The surface that this binder covers is a mixed one: a strand offering an aromatic ring, a valine and some backbone, flanked by loops that bring a proline, a leucine, a glycine and several charged side chains. It belongs to an unannotated protein from an unclassified Lentimonas bacterium, and the sequence may be only one domain of it. The binder is a small helical protein of 64 residues. What does such a surface ask of the side chains that meet it? We take one swap at a time, always on the best design so far, which we call the baseline. Structures and outcomes alike are computed, judged by a model from the predicted interface; nothing here is measured.

Target: MNHLPEEVTKAWEARNPLAVLTTVSKSGTPNTVYVSCYGLGKGKQIMICDIKFGQTLNNLKHGKPEVSFLFQAPNFGAYQLKGIPHYATDGEQFEQGKAFAKPEATVRGVLAIEVTAIYKGSENIQC
Starting binder: SEEFLKAFAQLSEEEQKKVLKEYKEENPEIFEENFGNELDVDHMSKPALIFLMQLLMQAIEANQ

Co-folded model of the target and the binder:
């Protein structure tokens, strides 16, 4: 059900398990963190569980509608997936994303990234 | 070392968490400098715990 380009999904399968998420404050200041609880959503989505976001959560609630997700895969490279953030604390998005977390984890919400652009280094990958 | 990482990878998930949490408690500045305070270790998968240990070992070597 995920529709990311084949090159990207192949790299995804070989990725390092920690990825990097960047969010942007209302004033345009980026905040960048490691994330470990995430997966592929339907269509062109990346879903990330909010377990203990701090400034990241503030940016998702009050900041600009721009995020960037970076993963690295040995022998493929680093891929930057940019998109529009959607944050939910209930409903279908929340339940779908919560499934990536262990049952005992307290998931406060689920970020779904609607991917609109993909880069491998400086190369734009058609999506 | 690769030998340590291979041994760590053979530990149960709970043992892996214990090792990393004890290190974090004893060395909070090093941990925060490398990983920040928004990363949840308590509910990581085994592959993530192994990768986190690998990154931590690299950070330890760089500070020697």
């Amino acid at each position: 059900m995920n529709h990311l380009p084949e090159e990207v999904t192949k790299a995804w399968e070989a990725r390092n398990p920690l990825a990097v998420l960047t969010t942007v404050s209302k004033s345009g200041t980026p905040n960048t963190v490691y994330v470990s609880c995430y997966g592929l959503g339907k269509g062109k989505q990346i879903m990330i569980c909010d377990i203990k976001f701090g400034q990241t959560l503030n940016n998702l609630k009050h900041g600009k509608p721009e995020v960037s997700f970076l993963f690295q895969a040995p022998n493929f490279g680093a891929y930057q997936l940019k998109g529009i953030p959607h944050y939910a604390t209930d409903g279908e998005q929340f339940e779908q994303g919560k499934a990536f977390a262990k049952p005992e984890a307290t998931v406060r919400g689920v970020l779904a990234i609607e991917v609109t652009a993909i880069y491998k280094g400086s190369e734009n990958i058609q999506c | 070392s690769e030998e340590f990482l291979k041994a760590f990878a053979q530990l149960s998930e709970e043992e892996q968490k214990k090792v990393l949490k004890e290190y974090k408690e004893e060395n909070p500045e090093i941990f925060e400098e490398n990983f920040g305070n928004e990363l949840d270790v308590d509910h990581m998968s085994k592959p993530a715990l192994i990768f986190l240990m690998q990154l931590l070992m690299q950070a330890i070597e760089a500070n020697q």

Look first at how the starting binder sits. Its second helix brings Glu13 into a salt bridge with the target's Lys102, with Lys17 close to that same lysine and Lys24 close to the target's Lys52. Phe35, in the third helix, rests on the target's Tyr34. The loop that follows carries much of the interface: Glu38 reaches Val33, Phe53, Gly54, Gln55 and Thr56; Leu39 covers Tyr34 and Val35; Asp40 meets Ile51 and Lys52; His43 lies on Glu104 and Ala105; Met44 touches Ser36 and hydrogen-bonds through its backbone to Lys102. In the last helix, Phe51 covers Asn16, Pro17 and Leu18.

Begin in the binder's loop. Is the interaction with the target likely to be reinforced by histidine 43 to phenylalanine?

Result: No, it is likely undermined, and the starting design remains the baseline. Phe43 keeps the contacts with the target's Glu104 and Ala105 and adds Ile51, so lost contact at this position is not the explanation. One inference is that histidine can carry a positive charge beside acidic Glu104, while phenylalanine cannot. Elsewhere, the binder's Leu39 loses its hold on Val35, and Glu38 gains a hydrogen bond to the backbone of Thr56.

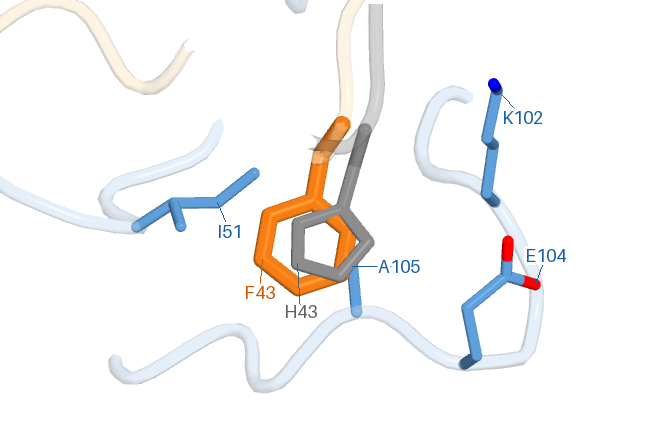
Histidine 43 to phenylalanine, with the old side chain in gray, the new one in orange and the target's Ile51, Lys102, Glu104 and Ala105 in blue. These views use one predicted model apiece and draw its polar contacts as dashes; the text goes by what most predictions agree on, which may be fewer bonds.

Now the last helix. Does the phenylalanine 51 to histidine mutant show enhanced affinity over the baseline?

Result: Yes, predicted affinity is enhanced, and this mutant becomes the new baseline. His51 still covers the target's Asn16, Pro17 and Leu18, as the phenylalanine did, but its side chain also hydrogen-bonds to the backbone of Leu18. A likely reason is that a polar ring can satisfy exposed backbone here without giving up the packing. Other gains come along: Glu38 bonds to the backbone of Thr56, Leu52 reaches Leu18, and Leu55 reaches Tyr34.

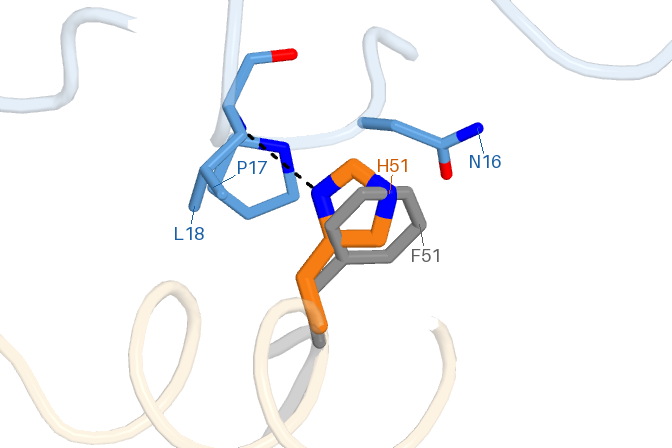
Phenylalanine 51 to histidine, beside the target's Asn16, Pro17 and Leu18.

Back to the loop, near its end. Any predicted binding penalty from serine 45 to aspartate?

Result: None; the model expects a bonus, and the swap is carried forward into the baseline. The contact itself hardly changes, since both Ser45 and Asp45 only graze the target's Lys102. What changes is charge: aspartate is negative and lysine positive, so a favorable attraction is a reasonable inference, even without a defined salt bridge.

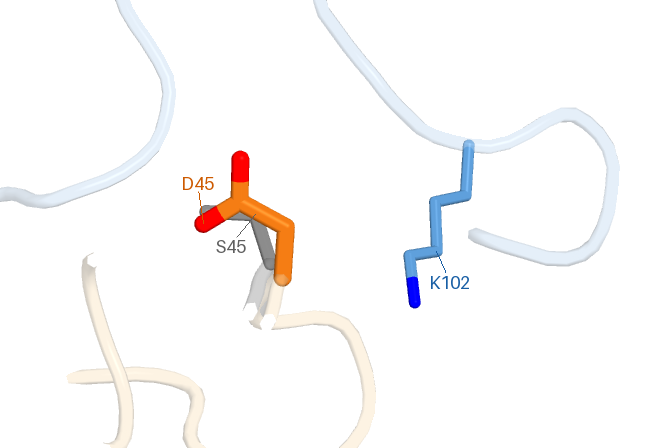
Serine 45 to aspartate, near the target's Lys102.

Turn to the second helix. Is the interaction with the target likely to be reinforced by lysine 21 to glutamate?

Result: No, it is likely left as is, and the baseline does not change. Neither Lys21 nor Glu21 holds any steady contact with the target, so even a full reversal of charge has little to act on. The binder's Lys24 no longer sits close to the target's Lys52 in this model, but that relief brings no visible gain.

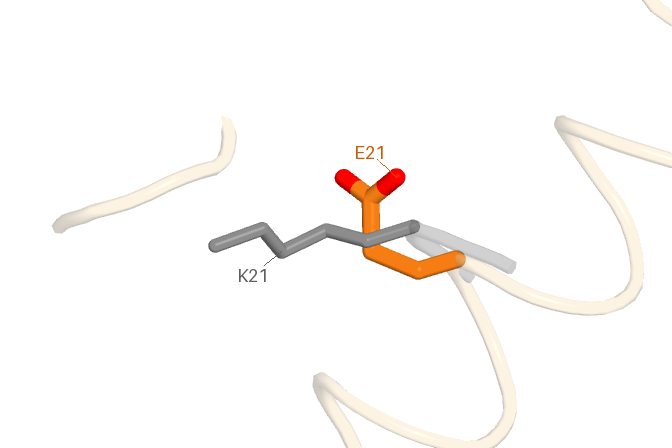
Lysine 21 to glutamate, at a position with no target residue close enough to be drawn.

Stay in that helix, nearer its start. Does the glutamate 13 to tyrosine mutant show enhanced affinity over the baseline?

Result: No, predicted affinity is greatly diminished, and the baseline stands. Glu13 forms a salt bridge with the target's Lys102; Tyr13 merely lies against that lysine. The probable cause is the loss of a negative charge facing a positive one, which an aromatic ring does not replace. The backbone hydrogen bond from Met44 to Lys102 also disappears, so the damage may not all arise at position 13. Lys17 moves out of Lys102's neighborhood too.

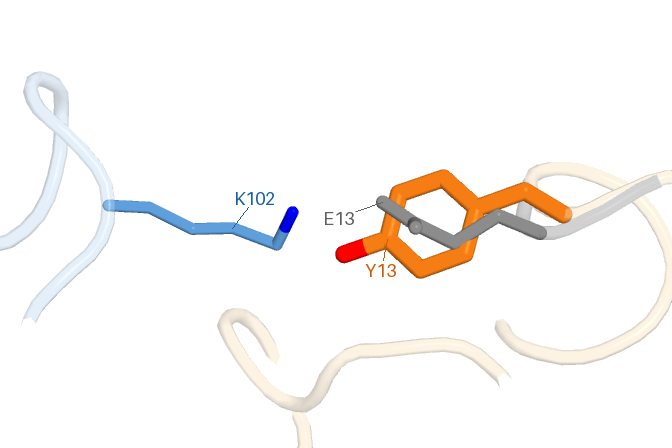
Glutamate 13 to tyrosine, against the target's Lys102.

Return to position 43, this time with a ring that carries a hydroxyl. Any predicted binding penalty from histidine 43 to tyrosine?

Result: Yes, a penalty is expected, and His43 stays in the baseline. Tyr43 covers the target's Glu104 and Ala105 and also reaches Ile51, just as Phe43 does. More contact again fails to bring a better prediction. The same inference fits: tyrosine has no positive charge to offer Glu104, though the contacts alone do not prove that this is the cause.

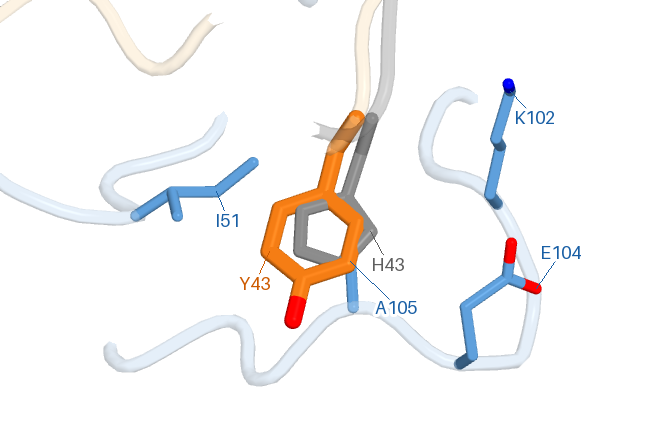
Histidine 43 to tyrosine, near the target's Ile51, Lys102, Glu104 and Ala105.

One turn along from Glu13 in the second helix sits Lys17. Is the interaction with the target likely to be reinforced by lysine 17 to leucine?

Result: Yes, it is likely reinforced, and Leu17 joins the baseline. Lys17 sits close to the target's Lys102, and two positive charges repel. Leu17 makes no steady contact at all, so the gain probably comes from removing something unfavorable rather than from adding a new grip. Lys24 also ceases to crowd the target's Lys52, which may contribute.

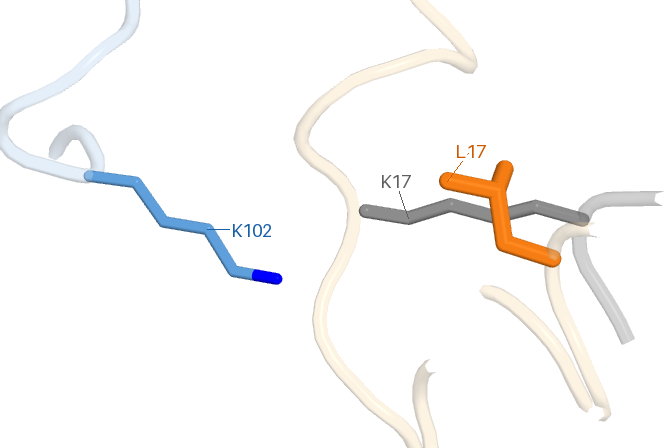
Lysine 17 to leucine, near the target's Lys102.

What about a very conservative change in the loop, one that keeps the size and drops the charge? Does the glutamate 38 to glutamine mutant show enhanced affinity over the baseline?

Result: No, predicted affinity is greatly diminished, and Glu38 is kept. In the baseline, its side chain hydrogen-bonds to the backbone of the target's Gly54, Gln55 and Thr56 and to Thr56's own side chain, while resting on Val33, Phe53 and Gly54. Gln38 keeps only the contact with Val33. The negative charge thus seems important to this network, since a neutral side chain of similar size does not preserve it. Met44 also loses its contact with Ser36.

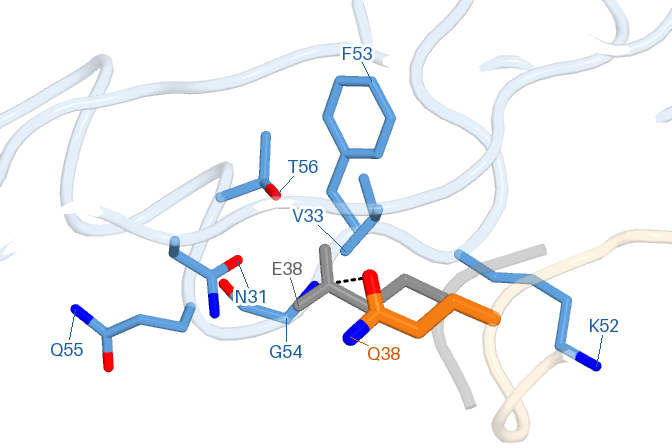
Glutamate 38 to glutamine, among the target's Asn31, Val33, Lys52, Phe53, Gly54, Gln55 and Thr56.

Two residues further along the loop is Asp40. Any predicted binding penalty from aspartate 40 to alanine?

Result: Yes, a penalty is expected, and the baseline keeps its aspartate. Ala40 still touches the target's Ile51 and Lys52, so the contact list barely records the loss. The likely reason is that alanine has no negative charge to set beside Lys52. The binder's Lys24 also drifts back toward that lysine, bringing like charges together.

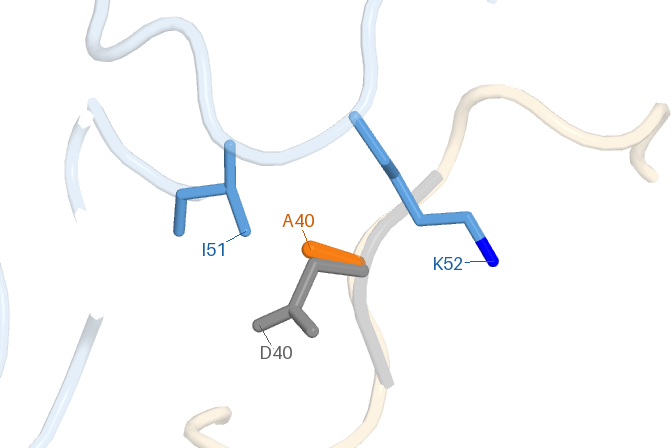
Aspartate 40 to alanine, beside the target's Ile51 and Lys52.

Consider a small residue in the last helix, facing the target. Is the interaction with the target likely to be reinforced by alanine 48 to isoleucine?

Result: No, it is likely undermined, and badly; Ala48 remains. Alanine only brushes the target's Pro17, Leu18 and Ser36. Ile48 rests more firmly on Pro17 and Ser36, and Leu39 gains a contact with Leu18, yet Met44 gives up Ser36. A plausible reading is that the larger side chain is too bulky here and disturbs its neighbors.

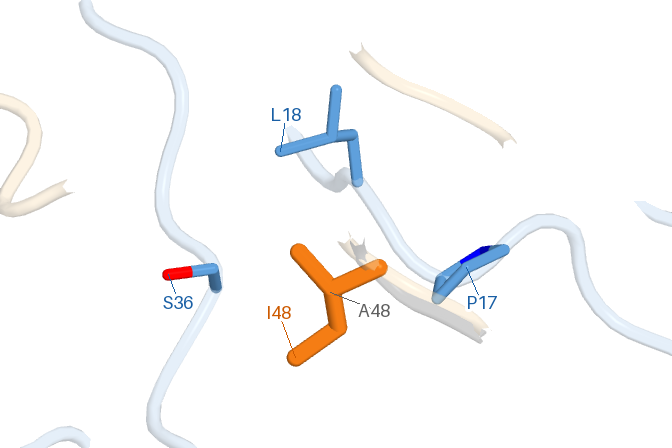
Alanine 48 to isoleucine, near the target's Pro17, Leu18 and Ser36.

Now a greasy loop residue exchanged for a charged one. Does the leucine 39 to glutamate mutant show enhanced affinity over the baseline?

Result: No, predicted affinity is greatly diminished, and Leu39 stays. Leucine covers the target's Tyr34 and Val35. Glu39 keeps Val35, loses Tyr34, and hydrogen-bonds to both the backbone and the side chain of Ser36; Glu38 also gains a bond to Asn31. These polar gains do not rescue the prediction, probably because a charged side chain is a poor substitute for a hydrophobic one on this patch. Lys24 again approaches Lys52.

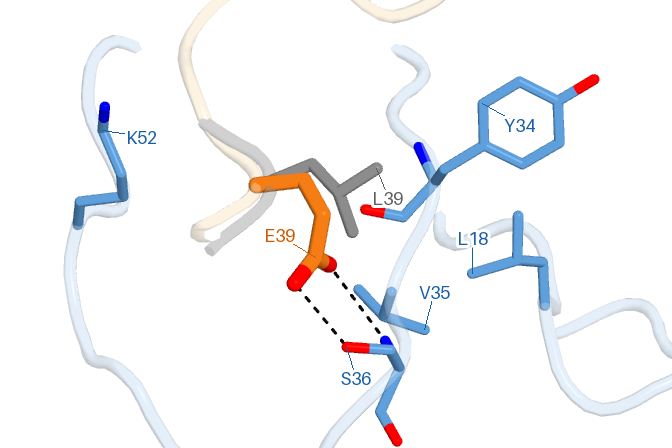
Leucine 39 to glutamate, near the target's Leu18, Tyr34, Val35, Ser36 and Lys52.

Back to position 40, with the charge reversed rather than removed. Any predicted binding penalty from aspartate 40 to lysine?

Result: Yes, a large one is expected, and Asp40 is retained. Lys40 touches the same target residues, Ile51 and Lys52, but now places positive beside positive. Repulsion is the natural inference, and it agrees with the milder loss seen for neutral alanine. Lys24 comes close to Lys52 here as well.

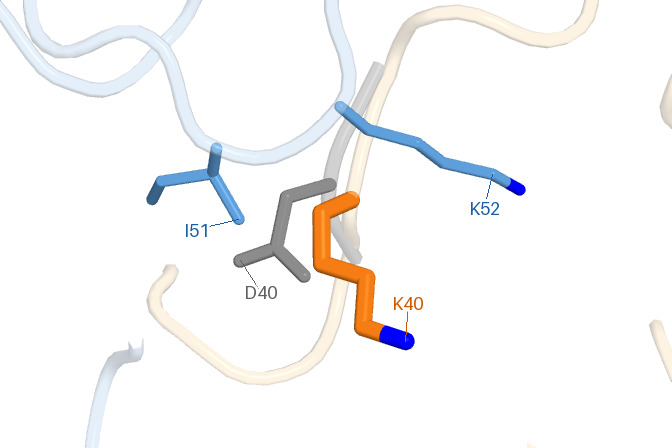
Aspartate 40 to lysine, beside the target's Ile51 and Lys52.

If a charge fails at position 39, would a neutral polar group do? Is the interaction with the target likely to be reinforced by leucine 39 to asparagine?

Result: No, it is likely strongly undermined, and the baseline holds. Asn39 hydrogen-bonds to the backbone of the target's Tyr34 but gives up the packing on Tyr34 and Val35. As with glutamate, a new polar contact does not appear to pay for the lost hydrophobic cover. Lys24 also returns to Lys52's vicinity.

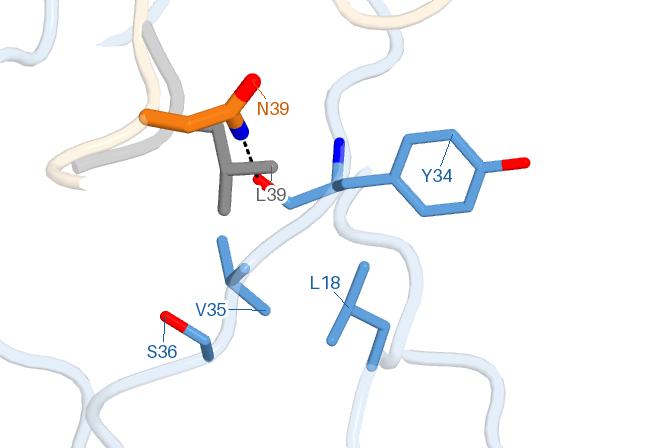
Leucine 39 to asparagine, near the target's Leu18, Tyr34, Val35 and Ser36.

Return to position 38 with a short polar side chain. Does the glutamate 38 to serine mutant show enhanced affinity over the baseline?

Result: No, predicted affinity is greatly diminished, and Glu38 remains. Ser38 makes only faint contact with the target's Val33, Tyr34 and Lys52, and all of glutamate's hydrogen bonds vanish. Serine is both shorter and uncharged, which probably accounts for much of this. The loss spreads: Asp40 lets go of Lys52, and Met44 of Ser36.

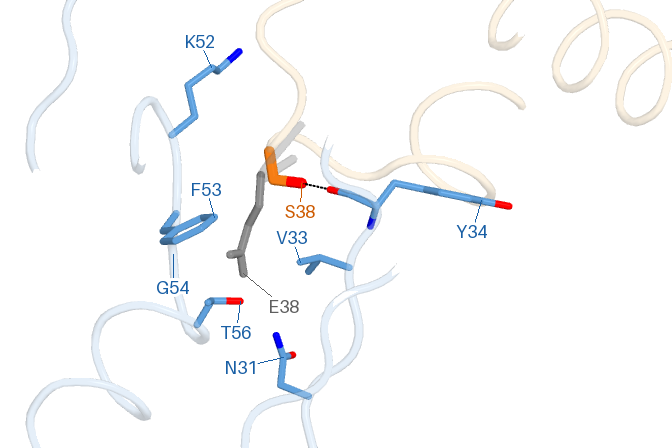
Glutamate 38 to serine, near the target's Asn31, Val33, Tyr34, Lys52, Phe53, Gly54 and Thr56.

In the second helix, next to position 21, is another charged residue. Any predicted binding penalty from glutamate 22 to arginine?

Result: None, and no bonus either; the baseline is unchanged. Neither Glu22 nor Arg22 holds a steady contact with the target. Distance from the interface is the simplest explanation for the indifference.

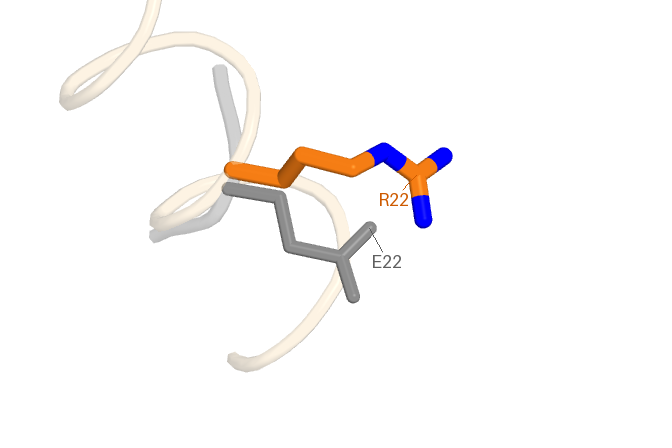
Glutamate 22 to arginine, at a position with no target residue close enough to be drawn.

Position 43 once more, now without a ring. Is the interaction with the target likely to be reinforced by histidine 43 to valine?

Result: No, it is likely undermined by a wide margin, and His43 stays. Val43 touches the target's Ile51 and Ala105 but loses Glu104. Valine is smaller than histidine and cannot carry a charge, so it probably has less to offer that acidic neighbor.

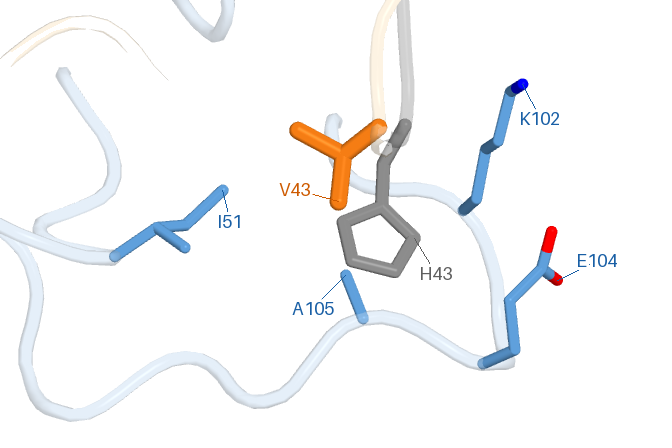
Histidine 43 to valine, near the target's Ile51, Lys102, Glu104 and Ala105.

How particular is position 51 about its histidine? Does the histidine 51 to asparagine mutant show enhanced affinity over the baseline?

Result: No, predicted affinity is comparable, and the baseline keeps His51. Asn51 retains the side-chain hydrogen bond to the backbone of the target's Leu18 and still covers Pro17 and Leu18, losing only Asn16. The preserved hydrogen bond may be why the exchange is tolerated.

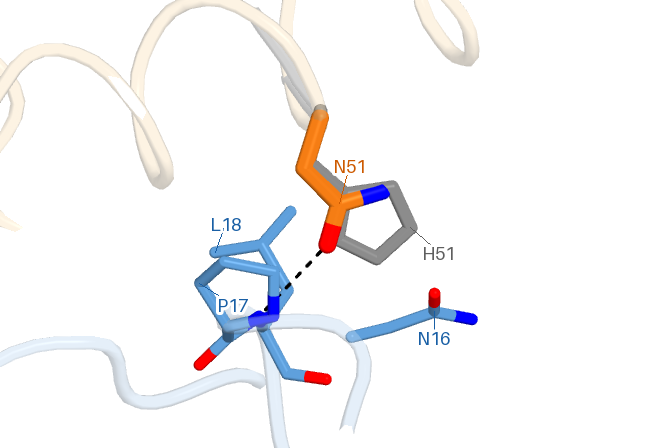
Histidine 51 to asparagine, beside the target's Asn16, Pro17 and Leu18.

And near the start of that same helix? Any predicted binding penalty from proline 47 to alanine?

Result: None, and no bonus either; Pro47 stays in the baseline. Both residues only skim the target's Pro17, so little is at stake in the contact, and the prediction barely responds.

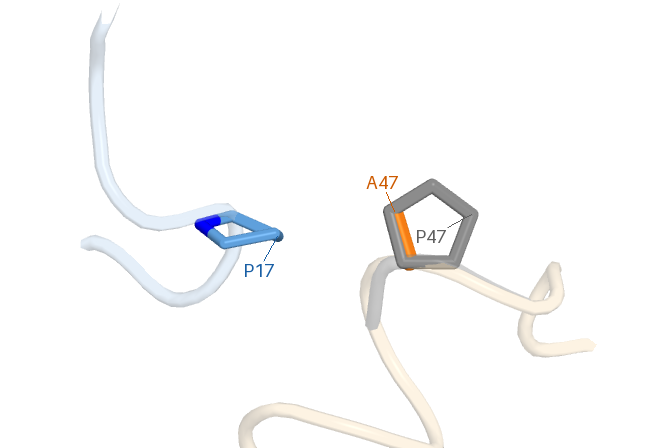
Proline 47 to alanine, near the target's Pro17.

The overall best is therefore the baseline carrying lysine 17 to leucine, serine 45 to aspartate and phenylalanine 51 to histidine. It is predicted to be far better than the starting design, with a confidently modelled interface, though whether it really binds is unknown.

Final binder: SEEFLKAFAQLSEEEQLKVLKEYKEENPEIFEENFGNELDVDHMDKPALIHLMQLLMQAIEANQ

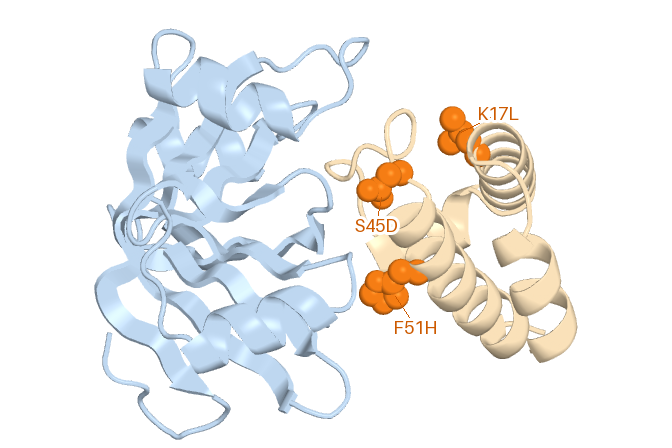
The whole final complex, with the target in pale blue, the binder in pale orange and the side chains that differ from the start as orange spheres.

So what does this target want from a binder? The predictions favor negative charge where the target shows its lysines: Glu13 and Asp45 toward Lys102, Asp40 toward Lys52. They disfavor a binder lysine at position 17 or 40. At 38 they favor glutamate, long and charged, able to bond along Gly54 to Thr56; neither glutamine nor serine stands in for it. At 39 they favor hydrophobic leucine over Tyr34 and Val35, and new polar bonds do not compensate for its loss. At 43 histidine outranks phenylalanine, tyrosine and valine, perhaps because of Glu104, though that reason remains tentative. At 48 small alanine is preferred to bulky isoleucine. At 51 a side chain that both covers Pro17 and Leu18 and bonds to Leu18's backbone does well, whether histidine or asparagine. Phe35 on Tyr34 and Met44 by Ser36 and Lys102 also belong to the final interface, but no swap tests them directly. Positions 21, 22 and 47 appear tolerant of the changes tried. The broader lesson is to match charge and character first, because extra contact alone does not earn a better prediction here.